Student: How does an antibody hold a mostly helical site where arginines, acidic residues and hydrophobic side chains lie close together? The target is an Anaeromyxobacter protein with a putative pyridoxamine 5'-phosphate oxidase domain.

Target: MISHDLSAFLESGVSILLASRDARLVPDCVRAVGARVEAGGTELTVLVPEASAGRCPAALRESGRVAVMFSRPTDHHTIQVKGQVAALAPAAEAERPLVERYTCALARELALVGVPPRLTLRVDRWPCLAVRLRVDGLFVQTPGPGAGAPLGTAVPPERAP

Starting Fv: VH: QVQLVQSGAEVKKPGSSVKVSCKASGYSFSRAPMHWVRQAPGQGLEWMGEIYPLYDYRDYNQRFKGRVTITADESTSTAYMELSSLRSEDTAVYYCARNKGRDSWYIAIWGQGTLVTVSS VL: DIVMTQTPLSLSVTPGQPASISCRSSQSLLLLDGKTGLHWYLQKPGQSPQLLIYEVSNRASGVPDRFSGSGSGTDFTLKISRVEAEDVGVYYCMQSIELPDTFGQGTKLEIK

Co-folded model of the target and the binder:
């Protein structure tokens, strides 16, 4: 179950990478442009621009498995979410504000590492595919001690600066 | 079609401020950058700054040393440029201008210009 | 600041003859998405600037096909295949990839 604090991180201006999770397929990794933790904290919706989706939708349909990596640009705090594909469809227009809020949040985070905001804000990220996943694993992947550990172990997560 | 209509000409004394308005017609006021560009008599074009109203994002040409403030009012689809501590060298035609769309990298639509004359 | 250098700064052309204007930038104008942030504007006497060419070679709506743009990296050219009286004005190149946006000095086109 995704906690309130974890939801805040996943929905913030973090780098998001999504891939089909199947050992028999060549991994195809695509950049996502927003996420929402669904009510109850057991599902996650991730938005992927259609123009850059490549083969990822086909791979997701075939495997039914998905991994999503969330990484903060300023300190590299990284969480991996694994799950099963619950739905894959064109994102509704009602989802567009989520992509716009993410774009603004990402622009602020990238500015802290020297990327001028206009470079982030002028990229058109719509239309999108909505990938809903049923979460079956949460892992800390922040480089250093505890990398790869499941959330909720005795080893505390690294604290972002 | 998007049109940009600017406020009328102004005569100002050195040391004062001027605020030029730019009213946009069209449903997409907030979803594209709006720019301010000036042109002194007989001179070329000089970019002053921009606002992206959707994100409340502003950026300025540093040569104005913080004398320029750009704002927007989404309820009236109007952008404003205020230039303070006016000098005679600030005598120019001031244009508002807009990108075609959110992901375009070029100004496509220009206002008619506002002459600001700074003299004692 | 990216410096935009136009040559020539003034051009007198006999009607029906070609014209060519050069624009050189102090650094590459190529963006990561493959687009190039170089644009051309025409300011006719007494008028606001108007978009002529965007992203190197694309004519804006209503611009006659006698206008063409070319170039890459740091070197760009605007060509008019046959100059007409309505083409009189000042031509500006502009870069839009790095703050502040900057224009060339302008090239004044006159009819001989």
């Amino acid at each position: 179950m995704i906690s309130h604090d974890l939801s805040a991180f996943l929905e913030s201006g973090v780098s998001i990478l999504l891939a089909s999770r199947d050992a028999r397929l060549v991994p195809d990794c695509v950049r996502a442009v927003g996420a929402r933790v669904e009510a109850g904290g057991t599902e996650l919706t991730v938005l992927v621009p259609e123009a850059s989706a490549g083969r990822c939708p086909a791979a997701l349909r075939e495997s039914g498995r998905v991994a999503v990596m969330f990484s903060r640009p300023t300190d590299h705090h990284t969480i991996q979410v694994k799950g099963q594909v619950a739905a894959l469809a064109p994102a509704a227009e009602a989802e567009r504000p989520l992509v716009e809020r993410y774009t603004c949040a990402l622009a602020r985070e990238l500015a802290l590492v020297g990327v001028p905001p206009r470079l982030t804000l002028r990229v058109d990220r719509w239309p999108c595919l909505a990938v809903r996943l049923r979460v079956d694993g949460l892992f800390v992947q922040t480089p250093g001690p505890g990398a790869g550990a499941p959330l909720g172990t005795a080893v505390p997560p690294e604290r972002a600066p | 079609q998007v049109q940009l209509v600017q406020s009328g000409a102004e005569v100002k004394k050195p040391g004062s401020s001027v605020k030029v308005s730019c009213k946009a017609s069209g449903y997409s006021f907030s979803r594209a950058p709006m720019h301010w560009v000036r042109q002194a008599p007989g001179q070329g074009l000089e970019w002053m700054g921009e606002i992206y109203p959707l994100y409340d994002y502003r950026d300025y040409n540093q040569r104005f040393k913080g004398r320029v403030t750009i704002t927007a009012d989404e309820s009236t689809s109007t952008a404003y440029m205020e230039l303070s501590s006016l000098r005679s060298e600030d005598t120019a035609v001031y244009y508002c201008a807009r990108n075609k769309g959110r992901d375009s990298w070029y100004i496509a639509i220009w206002g008619q210009g506002t002459l600001v004359t700074v003299s004692s | 600041d990216i410096v935009m250098t136009q040559t020539p700064l003034s051009l007198s052309v006999t009607p029906g003859q070609p014209a060519s204007i050069s624009c050189r930038s102090s650094q590459s104008l190529l963006l990561l998405d493959g687009k190039t942030g170089l644009h051309w504007y025409l300011q006719k006497p007494g008028q606001s600037p108007q978009l002529l060419i965007y992203e190197v070679s694309n004519r804006a709506s209503g611009v006659p096909d006698r206008f063409s743009g070319s170039g890459s990296g740091t070197d760009f050219t605007l060509k008019i295949s046959r100059v007409e009286a309505e083409d009189v004005g000042v031509y500006y190149c502009m870069q839009s990839i790095e703050l502040p946006d900057t224009f060339g000095q302008g090239t004044k086109l006159e009819i001989k």

Tutor: It has to accommodate both signs of charge while covering nonpolar surface. All structures and changes in binding here are predictions, not measurements. Numbering runs sequentially along each chain; H: and L: mark the antibody's heavy and light chains, and target residues have no prefix. Each mutant is compared with the template, the best design so far.

Student: What does H:Y55D do in CDR-H2?

Tutor: Predicted binding is greatly reduced. The tyrosine lies against E100, T103, C104 and L121, whereas the mutant has no reliable placement. Aspartate probably gives up that broad contact while bringing negative charge near E100.

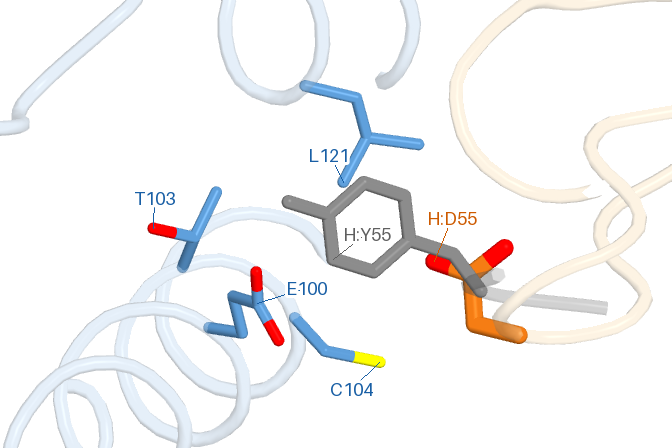
H:Y55D overlaid on the earlier pose, with the old side chain gray, the new one orange, and target E100, T103, C104 and L121 blue. Dashes in these pictures mark polar contacts in a single prediction; a bond that most other predictions lack is treated as absent in the text.

Student: And H:L54I next door?

Tutor: It comes out ahead in the prediction and becomes the template. Both isomers touch E100, so the contacts do not explain the gain. Branching nearer the backbone may fit this spot better.

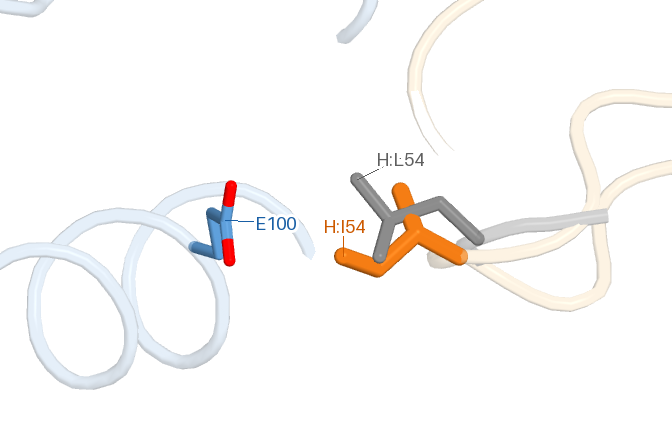
H:L54I beside target E100.

Student: What about H:Y55F?

Tutor: The modelled interface deteriorates sharply. The antibody shifts: the ring keeps L121 but trades E100, T103 and C104 for A107, R108 and P117. Salt bridges from H:R31 to E100 and H:E50 to R122 disappear. The hydroxyl seems to help position the ring.

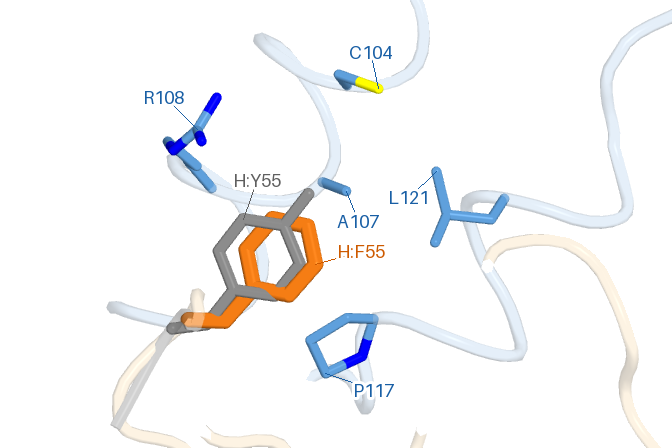
H:Y55F, with the old binder overlaid on the new pose, near target C104, A107, R108, P117 and L121.

Student: How does H:W105E/L:E98Q/L:D101E fare?

Tutor: It is far less likely to bind, by the model, and has no dependable pose. In the template, H:W105 of CDR-H3 covers R118, L119 and R122; in CDR-L3, L:E98 grazes R118 and L:D101 forms a salt bridge with it. Losing the indole is a plausible cause, but the three effects cannot be separated.

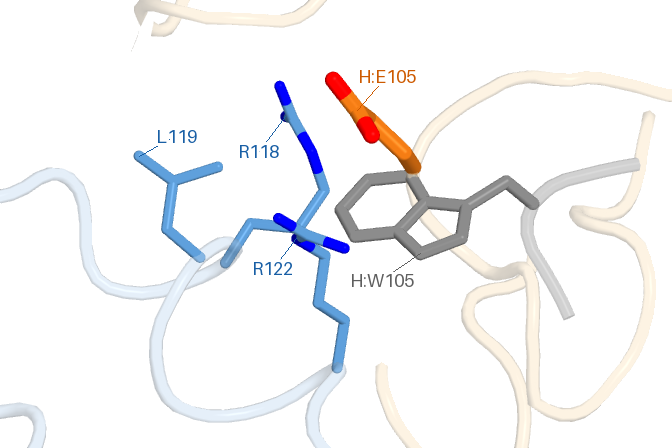
H:W105E with target R118, L119 and R122.

Student: What happens with H:R102Y in CDR-H3?

Tutor: It falls far behind in the prediction. The arginine pairs with E100 and rests against D124, despite lying near the positive R96. Tyrosine yields no trustworthy complex, suggesting that the salt bridge outweighs that repulsion.

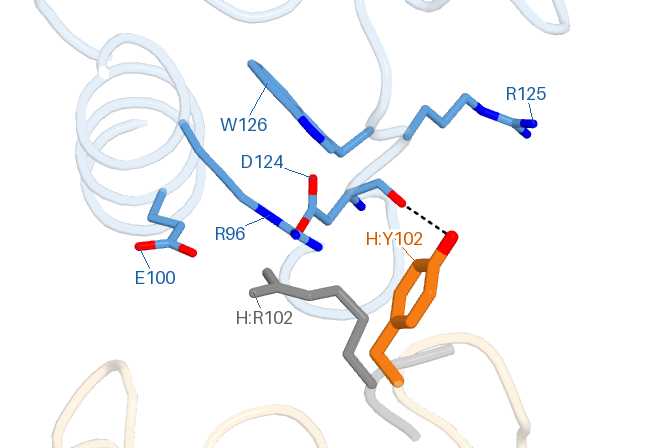
H:R102Y with target R96, E100, D124, R125 and W126.

Student: And H:I54R?

Tutor: Predicted binding drops steeply. Isoleucine sits against E100, and although arginine could in principle pair with that acid, no convincing pose emerges. Perhaps a long, charged side chain does not fit here.

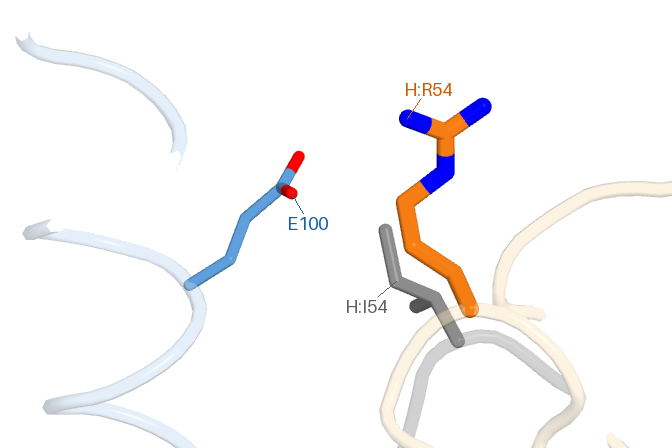
H:I54R near target E100.

Student: What does L:L99I do in CDR-L3?

Tutor: Predicted binding is improved, and the substitution joins the template. Either residue leans on R118, so the contacts leave the reason open; a subtle difference in shape is possible.

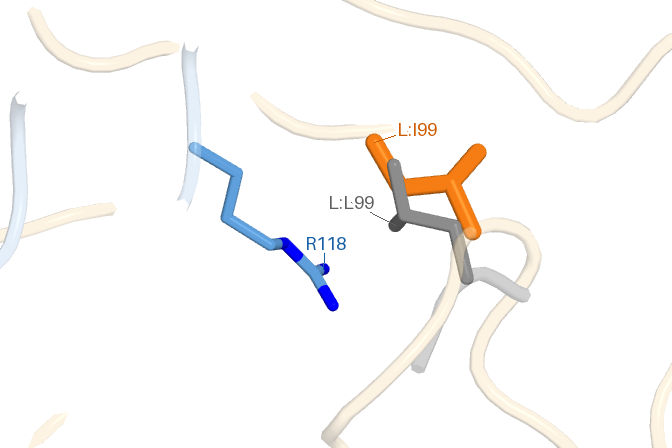
L:L99I beside target R118.

Student: What if H:I54L restores the heavy-chain leucine?

Tutor: That mutant is less likely to bind, by the model. Contact with E100 persists, but the preference for isoleucine agrees with the earlier comparison.

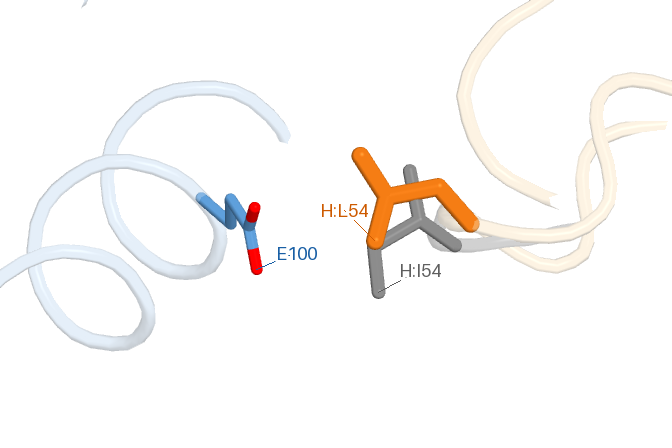
H:I54L beside target E100.

Student: And H:I54L/H:D103N/L:I99V?

Tutor: It comes out behind in the prediction. In CDR-H3, H:N103 still touches D124 without aspartate's like charge, while H:L54 and L:V99 keep their contacts with E100 and R118. H:I54L is unfavorable alone and may mask what the other substitutions do.

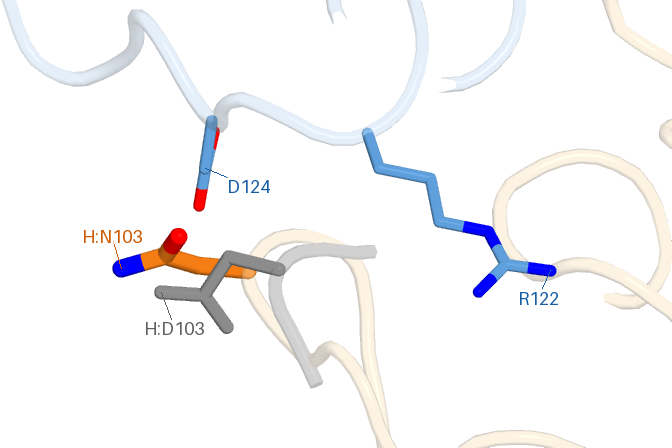
H:D103N with target R122 and D124.

Student: How about L:S96D in CDR-L3?

Tutor: The modelled interface deteriorates. The backbone at this position hydrogen-bonds to R118 and now also to R122, but H:E50 loses its salt bridge to R122 and H:W105 loses L119. The added bond may draw R122 out of a better arrangement.

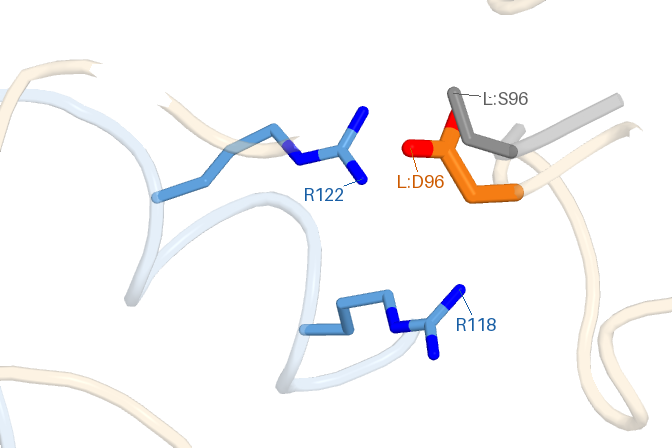
L:S96D with target R118 and R122.

Student: What follows from L:I99Y?

Tutor: Predicted binding is greatly reduced. Tyrosine keeps the contact with R118 and even adds a hydrogen bond, so the contacts do not account for the loss. The ring may be too bulky.

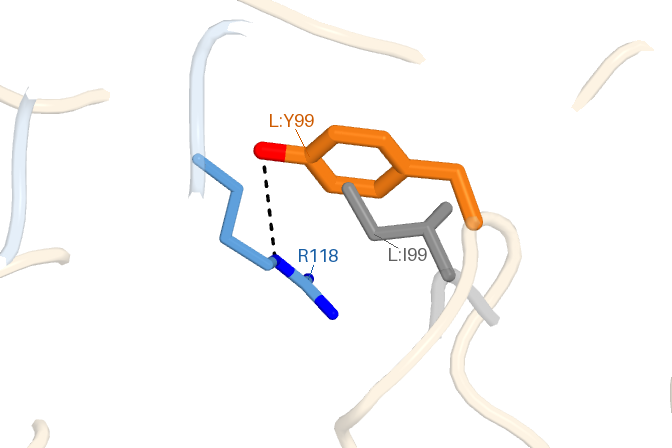
L:I99Y beside target R118.

Student: What about H:N99D/H:D103N/L:I99V?

Tutor: The modelled interface improves, and this becomes the template. H:N103 replaces the repulsion from D124 with a hydrogen bond to its backbone, and also bonds backbone to backbone with R122. H:N99 only brushes R122, H:D99 has no stable target contact, and L:V99 stays against R118. Elsewhere, R122 switches its salt bridge from H:E50 to L:D33, H:W105 reaches L121, and H:R102 moves away from R96. The earlier mutant with H:N103 lacks those hydrogen bonds, so H:D99 may help shape CDR-H3, but no single substitution can take the credit.

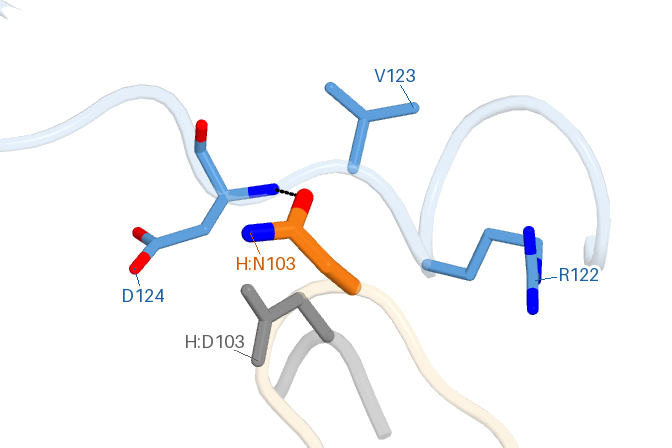
H:D103N with target R122, V123 and D124.

Student: How does H:R31Y/H:R102H/L:S96Y compare?

Tutor: It is much less likely to bind, by the model. H:Y31 in CDR-H1 touches R96 and E100 but cannot keep the salt bridge to E100. H:H102 only skims D124 and W126, where the template's arginine now pairs with D124. L:Y96 hydrogen-bonds to R122 instead of R118, and H:N103 loses its hydrogen bonds. The new contacts apparently cannot repay these combined losses.

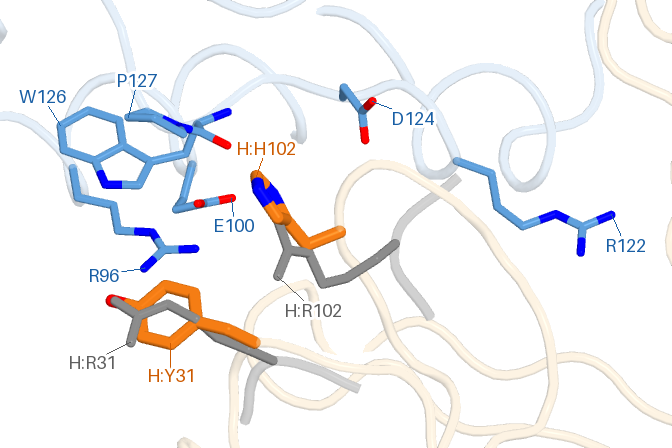
H:R31Y/H:R102H with target R96, E100, R122, D124, W126 and P127.

Student: And H:Y55H/H:S104Y/H:W105R?

Tutor: The prediction puts it far behind. H:H55 loses C104, and H:R105 merely grazes R122 where tryptophan covers R118, L121 and R122. H:Y104 gains a backbone hydrogen bond to R122 and contact with D124, and H:D99 pairs with R122, but the H:R102 salt bridge and H:N103 hydrogen bonds vanish. Lost aromatic packing probably contributes, though no substitution is isolated.

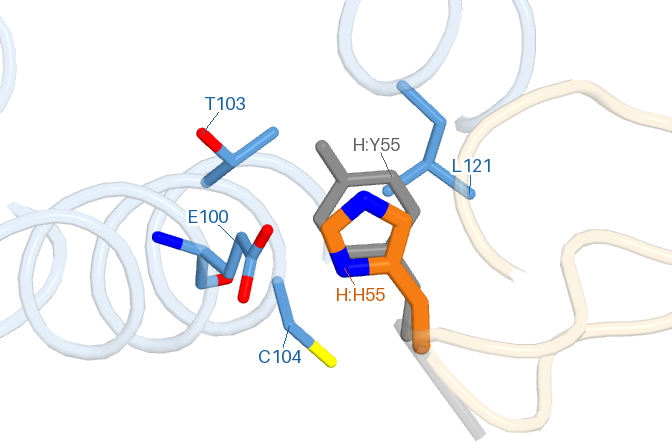
H:Y55H with target E100, T103, C104 and L121.

Student: What does H:I54H do?

Tutor: Predicted binding is reduced. Histidine keeps the contact with E100 and adds a hydrogen bond, but H:R31 stops resting on R96, and L:K35 comes near the like-charged R122. As with leucine and arginine, the shape may suit this position less well than isoleucine's.

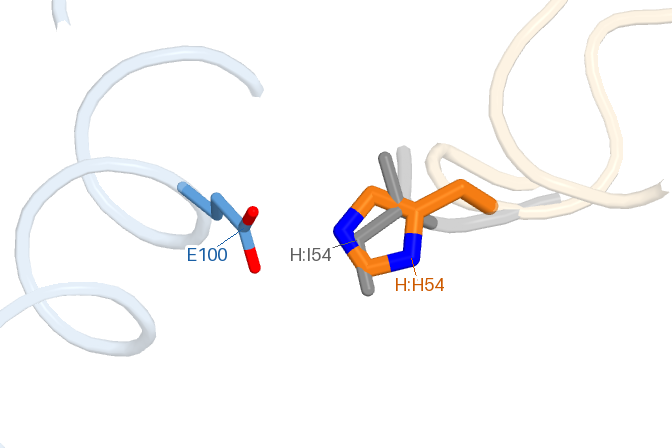
H:I54H beside target E100.

Student: And L:D33R in CDR-L1?

Tutor: It comes out behind in the prediction. Aspartate forms a salt bridge with R122, whereas arginine scarcely reaches V123. Losing that charge pair is the likely cost.

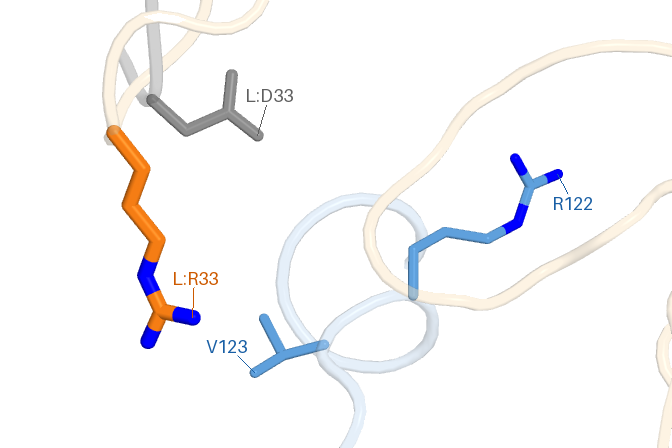
L:D33R with target R122 and V123.

Student: Which design is best overall?

Tutor: The one carrying H:L54I/H:N99D/H:D103N/L:L99V relative to the start. By the model, it is far more likely to bind than the starting Fv, and its interface is predicted with confidence.

Its sequence: VH: QVQLVQSGAEVKKPGSSVKVSCKASGYSFSRAPMHWVRQAPGQGLEWMGEIYPIYDYRDYNQRFKGRVTITADESTSTAYMELSSLRSEDTAVYYCARDKGRNSWYIAIWGQGTLVTVSS VL: DIVMTQTPLSLSVTPGQPASISCRSSQSLLLLDGKTGLHWYLQKPGQSPQLLIYEVSNRASGVPDRFSGSGSGTDFTLKISRVEAEDVGVYYCMQSIEVPDTFGQGTKLEIK

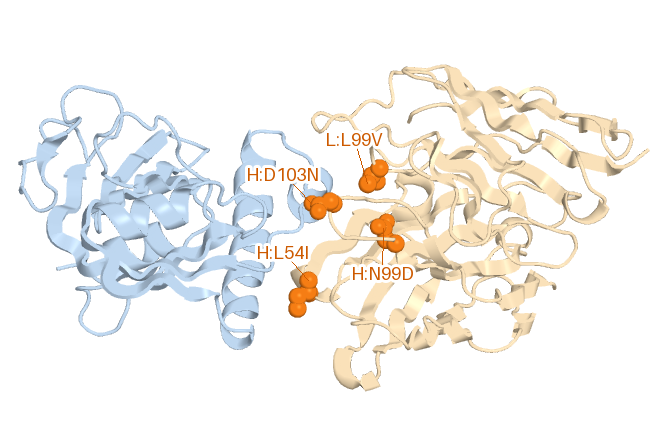
The final complex, with the target pale blue, the binder pale orange and side chains that differ from the start as orange spheres.

Student: So what does this target want from a binder?

Tutor: The predictions favor aromatic packing supported by matched charges. H:Y55 spans E100, T103, C104 and L121, H:Y52 and H:Y57 also cover L121, and H:W105 lies across R118, L121 and R122. Acids at H:E50 and L:D101 meet R118, and L:D33 meets R122, while H:R31 and H:R102 pair with E100 and D124.

They also favor compact, branched side chains at H:I54 and at L:I99 or L:V99, and, in combination with H:D99 and L:V99, a neutral H:N103 that bonds to the target's backbone. They disfavor replacing H:Y55, even with phenylalanine, removing the paired charges, or putting large residues in the two compact positions. An added hydrogen bond is not enough on its own, particularly when established contacts are lost.